The target is a tetrapyrrole biosynthesis glutamyl-tRNA reductase dimerisation domain-containing protein from the Parcubacteria group, possibly just one domain of it: MTQNSDLLKKNILVELGLQDLAHERQLELLNKMSDLIQKRVLLRVIKSLSVAEKEEFDKLLGKENPQEIYRYLIAKVPNIEEITDEEVINFKEEIIEHVKSLNF

The starting binder is a 124-residue nanobody: QVQLVESGGGLVQAGGSLRLSCAASGRTSGVYIMGWFRRAPGKEREFVATIKWLIGFTFYTDSVKGRFTISRDHAKNTVSLQMNSLRPEDTAVYYCAAGSSRTLSIKEEDYDYWGQGTRVTVSA

Structure prediction before any mutation:
């Protein structure tokens, strides 16, 4: 089991010492962090699309249907789950390191 | 349009472990959160654990923290609940739930699809 695999499983709020916040606050933070990670995943995935696929994706954005957008990306990016895991790990590493640097 | 089937329930001695599994089928691409709820005899159904399907962030009710672990397997479209250090008060019917909400939630109304439940009995 690798260090990165362990970090993927770790509770980020515990790692940041925030596990004793009110449940509503904990959920708010988890949801905000999830939104940031999802944005990073989307940007990385869109960069990997072909010109034709970007054109198809642009038309889907015009419909403003998130479920159709996500289904399109799953179909066109077979490694999206690996990309997502990588971005989760990267985000956790970055925020833990950032918090450490602020302690000085 | 999403079907959820739980498995892995049974009788176990206090201090023991069980692993529950929930298989999702149908139009699962719109499912963003999955979780476990439980109903003890004579009590209301209560939240146990939830996970964001793609991101993998989790949240647990206080009484199970450190003992239960929720996880998902994208290839099998399953969510699992590893239950360790079981206590008699964990005795309940456990329900798998799935929702189209993009926001992690402990509220039943945010879960659109429900399994039939699997019984867990923890004896002394």

The site is largely helical. The binder's CDR2 and CDR3 loops lie along target residues His23 to Gln38, where hydrophobic Leu27, Leu30, Met33 and Ile37 sit among polar Asn31 and Ser34. The binder also reaches target Pro66 with CDR3 and target Glu81 and Asp85 with its framework, while CDR1 lies near target Arg71. Numbering is sequential along each chain and follows no antibody scheme.

All structures and mutation effects here are computed predictions, not measurements. Each step mutates the template, meaning the best design so far.

## Step 1: Arg27Gln

What happens to affinity when Arg27Gln is introduced into CDR1? Predicted affinity holds steady. Binder Arg27 sits near the like charge of target Arg71, whereas glutamine is neutral and finds no lasting partner. Binder Thr28 gains a hydrogen bond to target Gln67, and binder Arg102 a salt bridge to target Glu64. These changes look favorable but bring no net gain, so the template keeps Arg27.

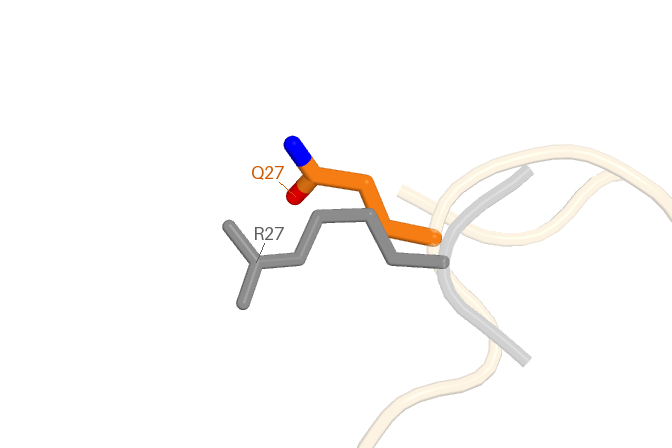
Arg27Gln with the old binder overlaid on the new pose, the old side chain gray and the new orange; target residues, blue in close-ups, are too distant to appear here. The close-ups each come from a single predicted structure, whose polar contacts are dashed; the description keeps to bonds found in a majority of the models.

## Step 2: Phe57Ile + Ile106Tyr

Following Phe57Ile + Ile106Tyr, how does the binder compare with the template? It is predicted to bind comparably. In CDR2, the smaller Ile57 keeps target Ser34 and Ile37 but loses Leu30 and Met33. In CDR3, Tyr106 rests against target Leu27 as isoleucine does. The binder shifts and picks up contacts with target Gln67 and Glu64, which may offset the losses. Neither mutation is kept.

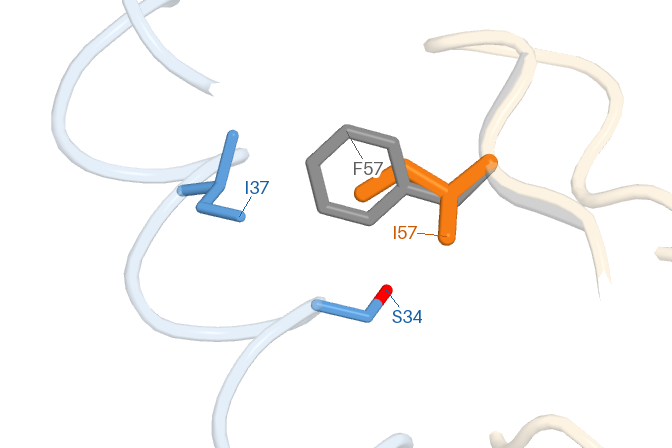
Phe57Ile beside target Ser34 and Ile37, with the old binder overlaid on the new pose.

## Step 3: Lys52Ser

Does Lys52Ser in CDR2 affect binding? It seems to: predicted binding improves. Lysine touches target Ser34 and hydrogen-bonds to it, while serine makes no persistent contact, so the contacts do not explain the gain. Perhaps confining a long, charged side chain here costs more than its hydrogen bond repays. Ser52 joins the template.

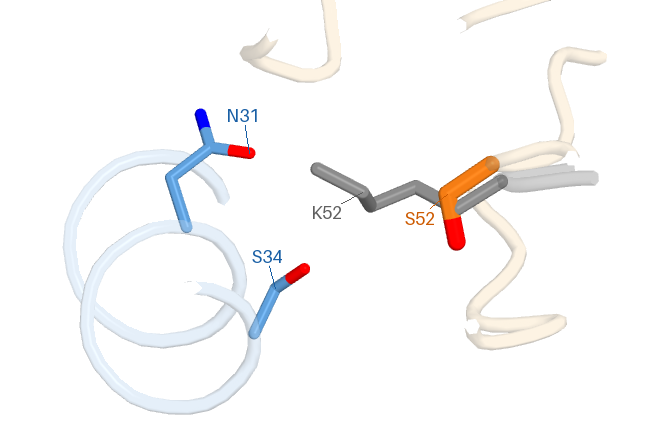
Lys52Ser near target Asn31 and Ser34.

## Step 4: Thr103Tyr

How would Thr103Tyr in CDR3 change the interaction? It is predicted to strengthen it. Threonine reaches only target Asn31. Tyrosine keeps that contact and extends to target Asp35, lying against it and forming a hydrogen bond. The likely advantage is reach, since the ring adds surface and carries a hydroxyl out toward the carboxylate. Tyr103 is carried forward.

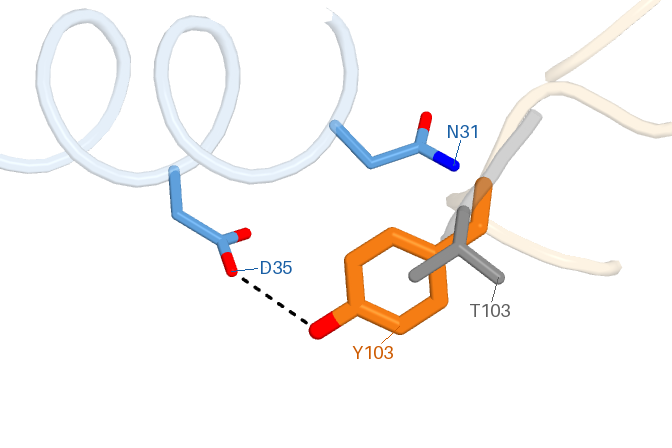
Thr103Tyr with target Asn31 and Asp35.

## Step 5: Val31Thr + Ile55Gly

Does the Val31Thr + Ile55Gly variant bind more tightly than the template? No, it is predicted to bind less tightly. In CDR2, Ile55 leans on target Ile37 and Gln38, whereas glycine only grazes Ile37, Thr84 and Val88. In CDR1, Val31 has no regular partner and threonine just brushes target Pro66. The pose moves, and binder Tyr32 and Leu54 both lose target Tyr70. Glycine may loosen the loop, but the two mutations cannot be separated, and both are dropped.

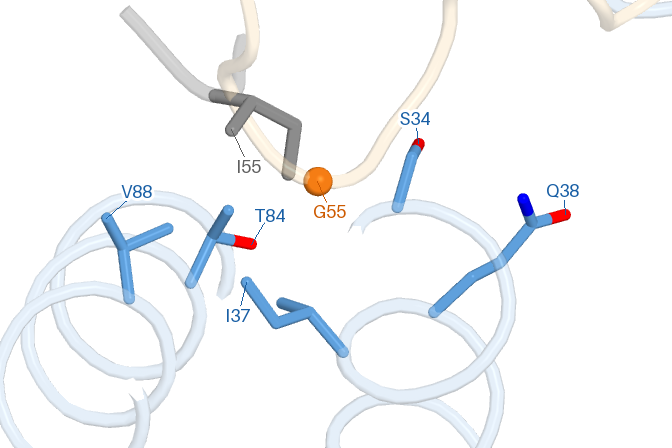
Ile55Gly with target Ser34, Ile37, Gln38, Thr84 and Val88.

## Step 6: Ile55Val

What happens to affinity with Ile55Val? Computed affinity stays about level. Valine preserves isoleucine's contacts with target Ile37 and Gln38 and also meets Ser34. These branched hydrophobic side chains appear interchangeable here, and the template stands.

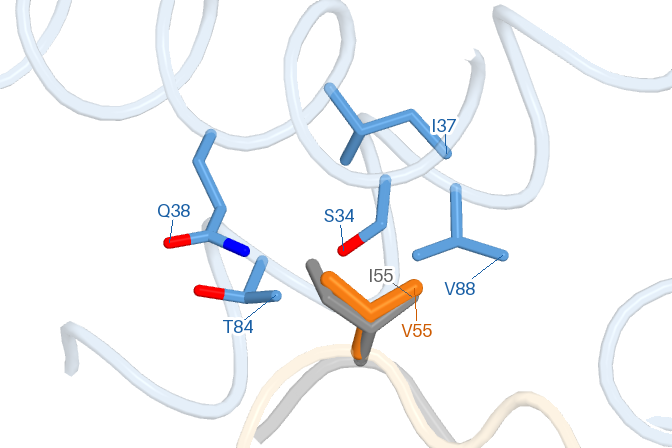
Ile55Val facing target Ser34, Ile37 and Gln38.

## Step 7: Ser29Asp

Following Ser29Asp in CDR1, how does the binder compare with the template? Modelled binding is comparable. Serine has no stable contact, while aspartate lies against target Tyr70 and Arg71 and forms a salt bridge with the arginine. Binder Tyr32 loses its contact with target Tyr70, however, which may cancel the benefit. The template is unchanged.

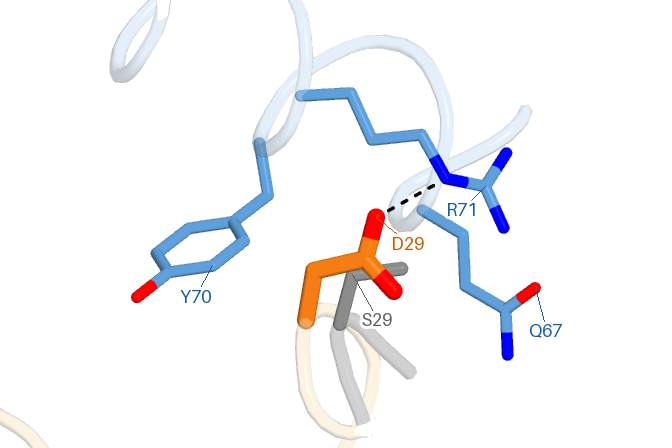
Ser29Asp near target Gln67, Tyr70 and Arg71.

## Step 8: Ser29Asp + Ile55Asn

Does Ser29Asp + Ile55Asn affect binding? It appears to: computed binding improves. Binder Asp29 again pairs with target Arg71, and Asn55 trades isoleucine's contacts with target Ile37 and Gln38 for a hydrogen bond to Ser34. Since Ser29Asp alone is neutral, asparagine makes the difference, at least alongside Asp29. Its amide plausibly suits the serine hydroxyl better than a hydrocarbon does. Both mutations enter the template.

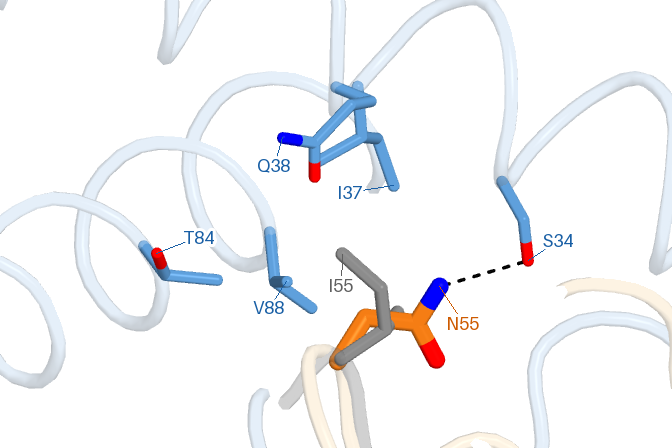
Ile55Asn with target Ser34, Ile37 and Gln38.

## Step 9: Asp29Ser + Asn55Leu

How would Asp29Ser + Asn55Leu change the interaction? It is predicted to weaken it greatly. Binder Ser29 touches target Asn65 in place of the salt bridge to Arg71. Leucine presses against target Ser34, Ile37 and Gln38, but its side chain cannot hydrogen-bond. The pose shifts, breaking the salt bridges from binder Arg72 to target Asp85 and from binder Arg102 to target Asp35. The polar contacts at 29 and 55 may help seat the whole binder, and the template keeps them.

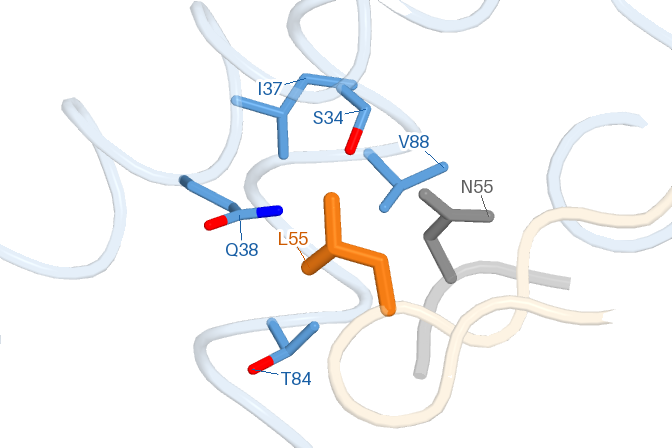
Asn55Leu beside target Ser34, Ile37 and Gln38.

## Step 10: Val31Ile

Does the Val31Ile variant bind more tightly than the template? No, it is expected to bind about as tightly. Neither side chain at this CDR1 position stays in touch with the target, so the added carbon apparently has nothing to rest on. Val31 stays.

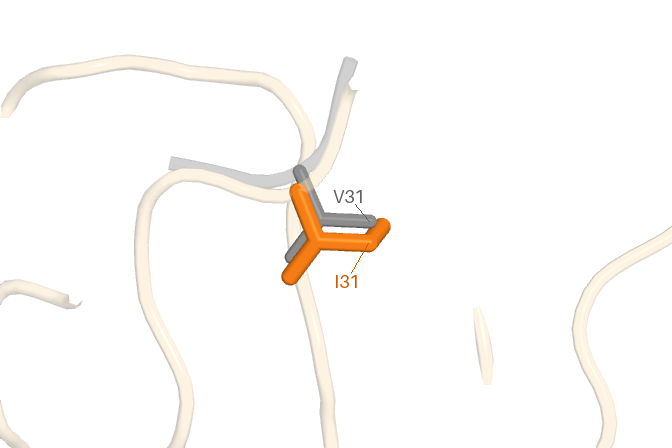
Val31Ile, with no target residue near enough to draw.

## Step 11: Lys107Arg

What happens to affinity when Lys107Arg is introduced into CDR3? Predicted affinity is essentially unchanged. The swap preserves a positive charge, and neither residue engages the target consistently. The template keeps Lys107.

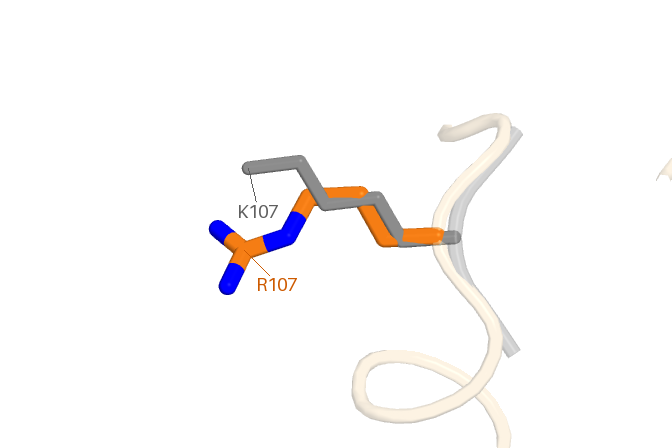
Lys107Arg, with no target residue within drawing range.

## Step 12: Asn55Leu

Following Asn55Leu alone, how does the binder compare with the template? It is predicted to bind worse. Leucine contacts target Ser34, Ile37 and Val88 but gives up the hydrogen bond to Ser34, and binder Arg72 again parts from target Asp85. The drop is smaller than in step 9, suggesting that binder Asp29 contributes in this setting despite its neutral result in step 7. Asn55 is retained.

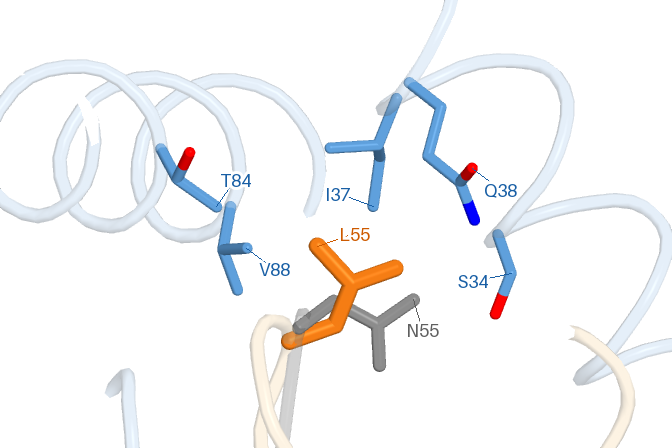
Asn55Leu beside target Ser34, Ile37 and Val88.

## Step 13: Phe57Leu + Leu104Trp

Does Phe57Leu + Leu104Trp affect binding? It seems to: predicted binding weakens sharply. Binder Phe57 spans target Leu30, Met33 and Ile37, whereas leucine reaches only Leu30. In CDR3, Trp104 keeps leucine's contact with target Leu30 and its backbone hydrogen bond to Asn31, and adds a hydrogen bond to Ser34. Its neighbor Tyr103, though, loses hold of target Asp35. Thinner hydrophobic cover, crowding by tryptophan or both could be responsible. Neither mutation is kept.

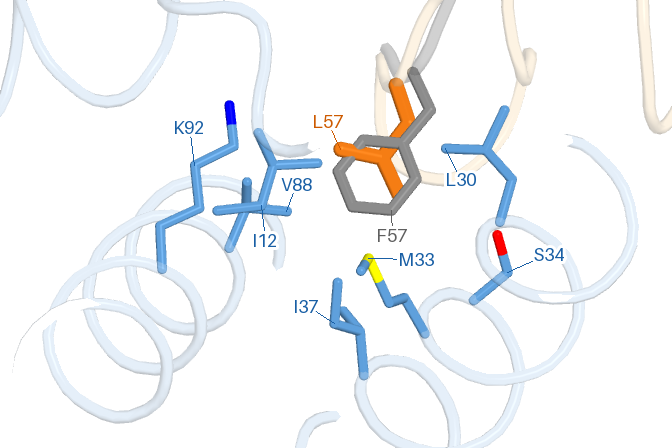
Phe57Leu amid target residues including Leu30, Met33 and Ile37.

## Step 14: Phe59Tyr

How would Phe59Tyr in CDR2 change the interaction? It is predicted to make little difference. The ring still lies against target His23, Gln26 and Leu27, now also touching Leu30 and hydrogen-bonding to His23. That bond may simply replace one to water. Phe59 stays in the template.

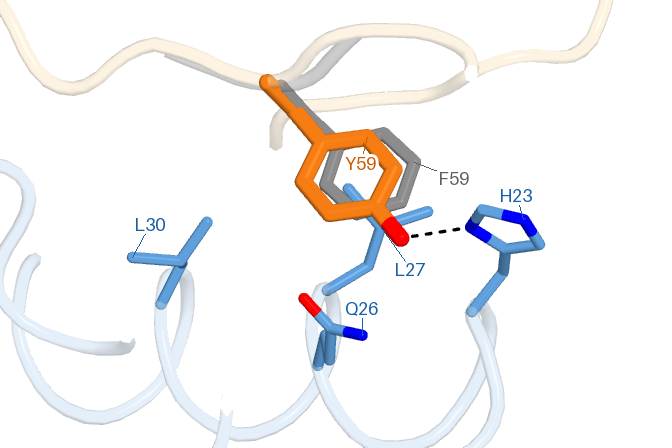
Phe59Tyr with target His23, Gln26, Leu27 and Leu30.

## Step 15: Gly30Ser

Does the Gly30Ser variant bind more tightly than the template? No, its modelled binding is about the same. In CDR1, glycine skims target Gln67 and serine skims target Arg71. Neither makes a substantial contact, and Gly30 remains.

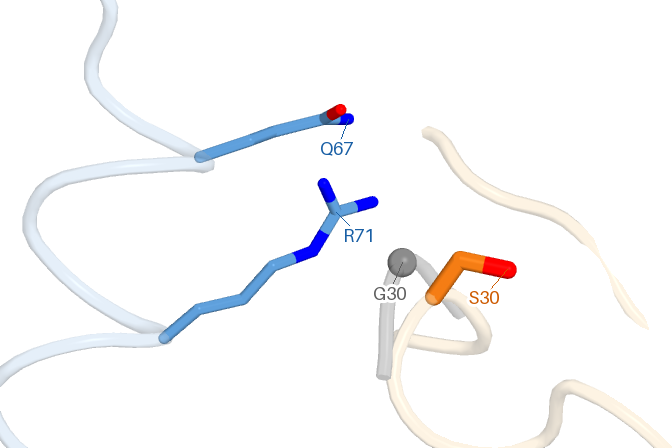
Gly30Ser near target Gln67 and Arg71.

## Step 16: Tyr32Phe

What happens to affinity when Tyr32Phe is introduced into CDR1? Predicted affinity rises. Tyrosine makes only glancing contact with target Pro66, Gln67 and Tyr70, while phenylalanine settles against them. Binder Ser100 also gains a backbone hydrogen bond to target Gln67. Removing the hydroxyl probably lets the ring sit closer to this patch. Phe32 joins the template.

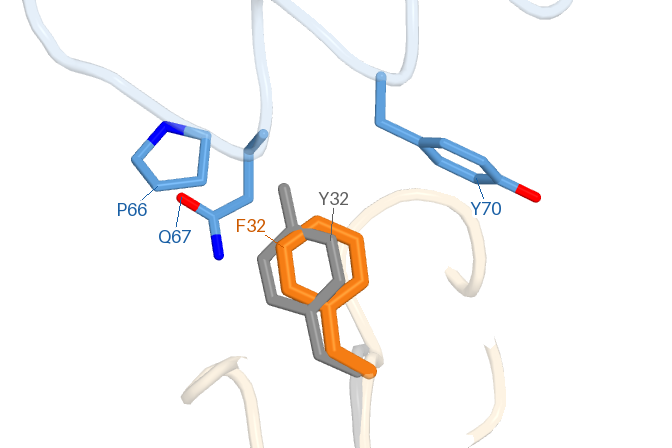
Tyr32Phe with target Pro66, Gln67 and Tyr70.

## Step 17: Phe32Tyr + Leu54Ile

Following Phe32Tyr + Leu54Ile, how does the binder compare with the template? It is computed to bind worse. Tyrosine hydrogen-bonds to the backbone of target Pro66 and Gln67 but loses the snug fit against Pro66 and Tyr70, and binder Ser100 loses its bond to target Gln67. In CDR2, Ile54 meets target Tyr70 just as leucine does. Step 16 suggests that the return to tyrosine could explain the drop, though Leu54Ile is not tested alone. Both are discarded.

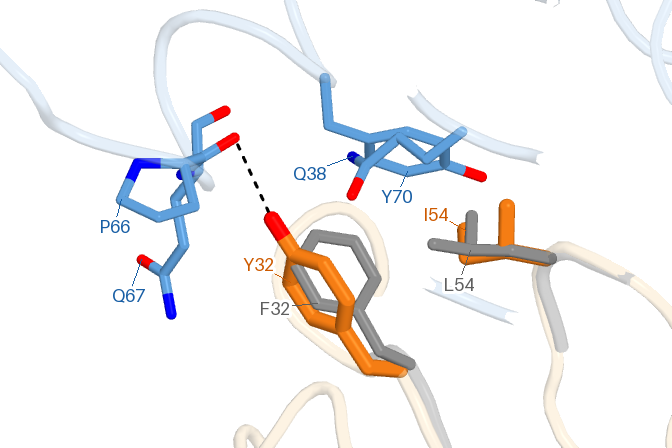
Phe32Tyr + Leu54Ile with target Gln38, Pro66, Gln67 and Tyr70.

## Step 18: Asn55Ile

Does Asn55Ile affect binding? It appears to: modelled binding weakens. Isoleucine rests on target Ser34, Ile37 and Gln38, and binder Phe57 gains contact with target Ile12, but the hydrogen bond to Ser34 disappears. As with leucine, added nonpolar contact seems not to make up for it. The template keeps Asn55.

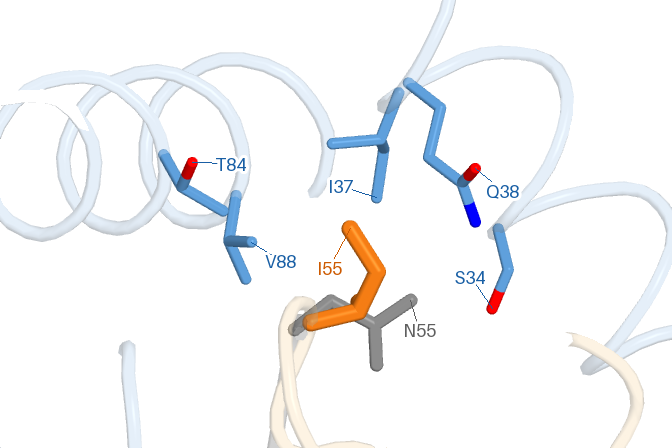
Asn55Ile facing target Ser34, Ile37 and Gln38.

## Step 19: Phe32Ile + Tyr103Ser

How would Phe32Ile + Tyr103Ser change the interaction? It is expected to weaken it. Binder Ile32 falls away from target Pro66, Gln67 and Tyr70, and the bond from binder Ser100 to target Gln67 is lost. Binder Ser103 still touches target Asn31 but no longer reaches Asp35. Each mutation removes an aromatic ring from the interface, so either may contribute. Neither is carried forward.

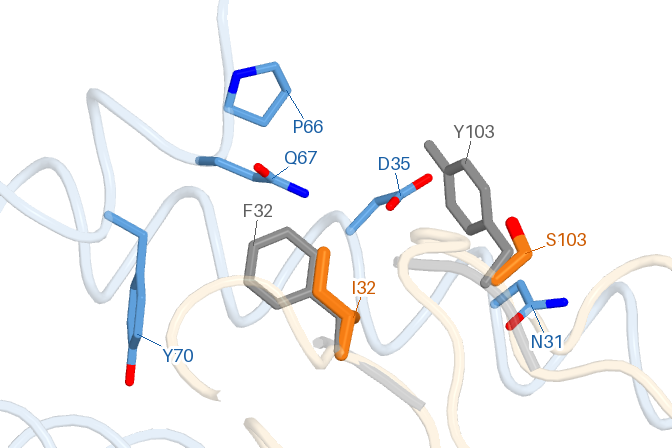
Phe32Ile + Tyr103Ser with target Asn31, Asp35, Pro66, Gln67 and Tyr70.

## What the target wants

The best design carries Ser29Asp + Tyr32Phe + Lys52Ser + Ile55Asn + Thr103Tyr. It is predicted to bind far better than the starting nanobody, and its interface is modelled with confidence.

Its sequence is: QVQLVESGGGLVQAGGSLRLSCAASGRTDGVFIMGWFRRAPGKEREFVATISWLNGFTFYTDSVKGRFTISRDHAKNTVSLQMNSLRPEDTAVYYCAAGSSRYLSIKEEDYDYWGQGTRVTVSA

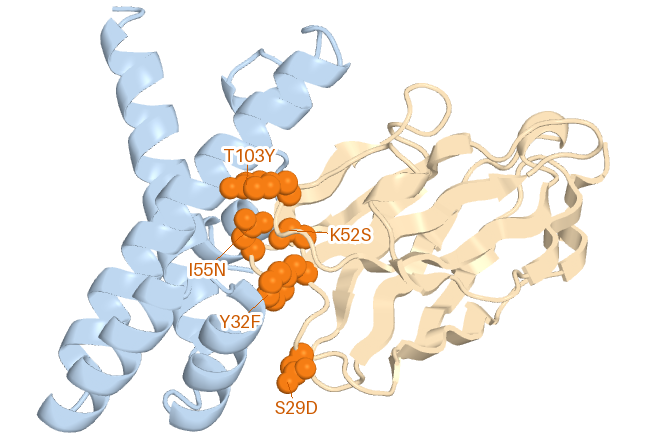
The final complex, with the target pale blue, the binder pale orange and the side chains that differ from the start as orange spheres.

The predictions favor a binder that covers the target's hydrophobic stripe. Binder Phe57 lies across target Leu30, Met33 and Ile37, binder Leu104 meets target Leu30, and binder Phe59 and Ile106 meet target Leu27. Tyrosine serves about equally well at 59. Beyond the stripe, the favored rings match their surroundings: phenylalanine at 32 against target Pro66, Gln67 and Tyr70, and tyrosine at 103, where it can hydrogen-bond to target Asp35.

Near target Ser34, the predictions favor compact polar residues, with serine at 52 and asparagine at 55. Charges are complementary too, pairing binder Asp29, Arg72 and Arg102 with target Arg71, Asp85 and Asp35 respectively, although Asp29 seems to help only in some settings.

The predictions argue against lysine at 52, leucine or isoleucine at 55 and tyrosine at 32, as well as the combinations Val31Thr + Ile55Gly, Phe32Ile + Tyr103Ser and especially Phe57Leu + Leu104Trp and Asp29Ser + Asn55Leu. Conservative single swaps at 30, 31 and 107, where the binder scarcely meets the target, offer no predicted gain.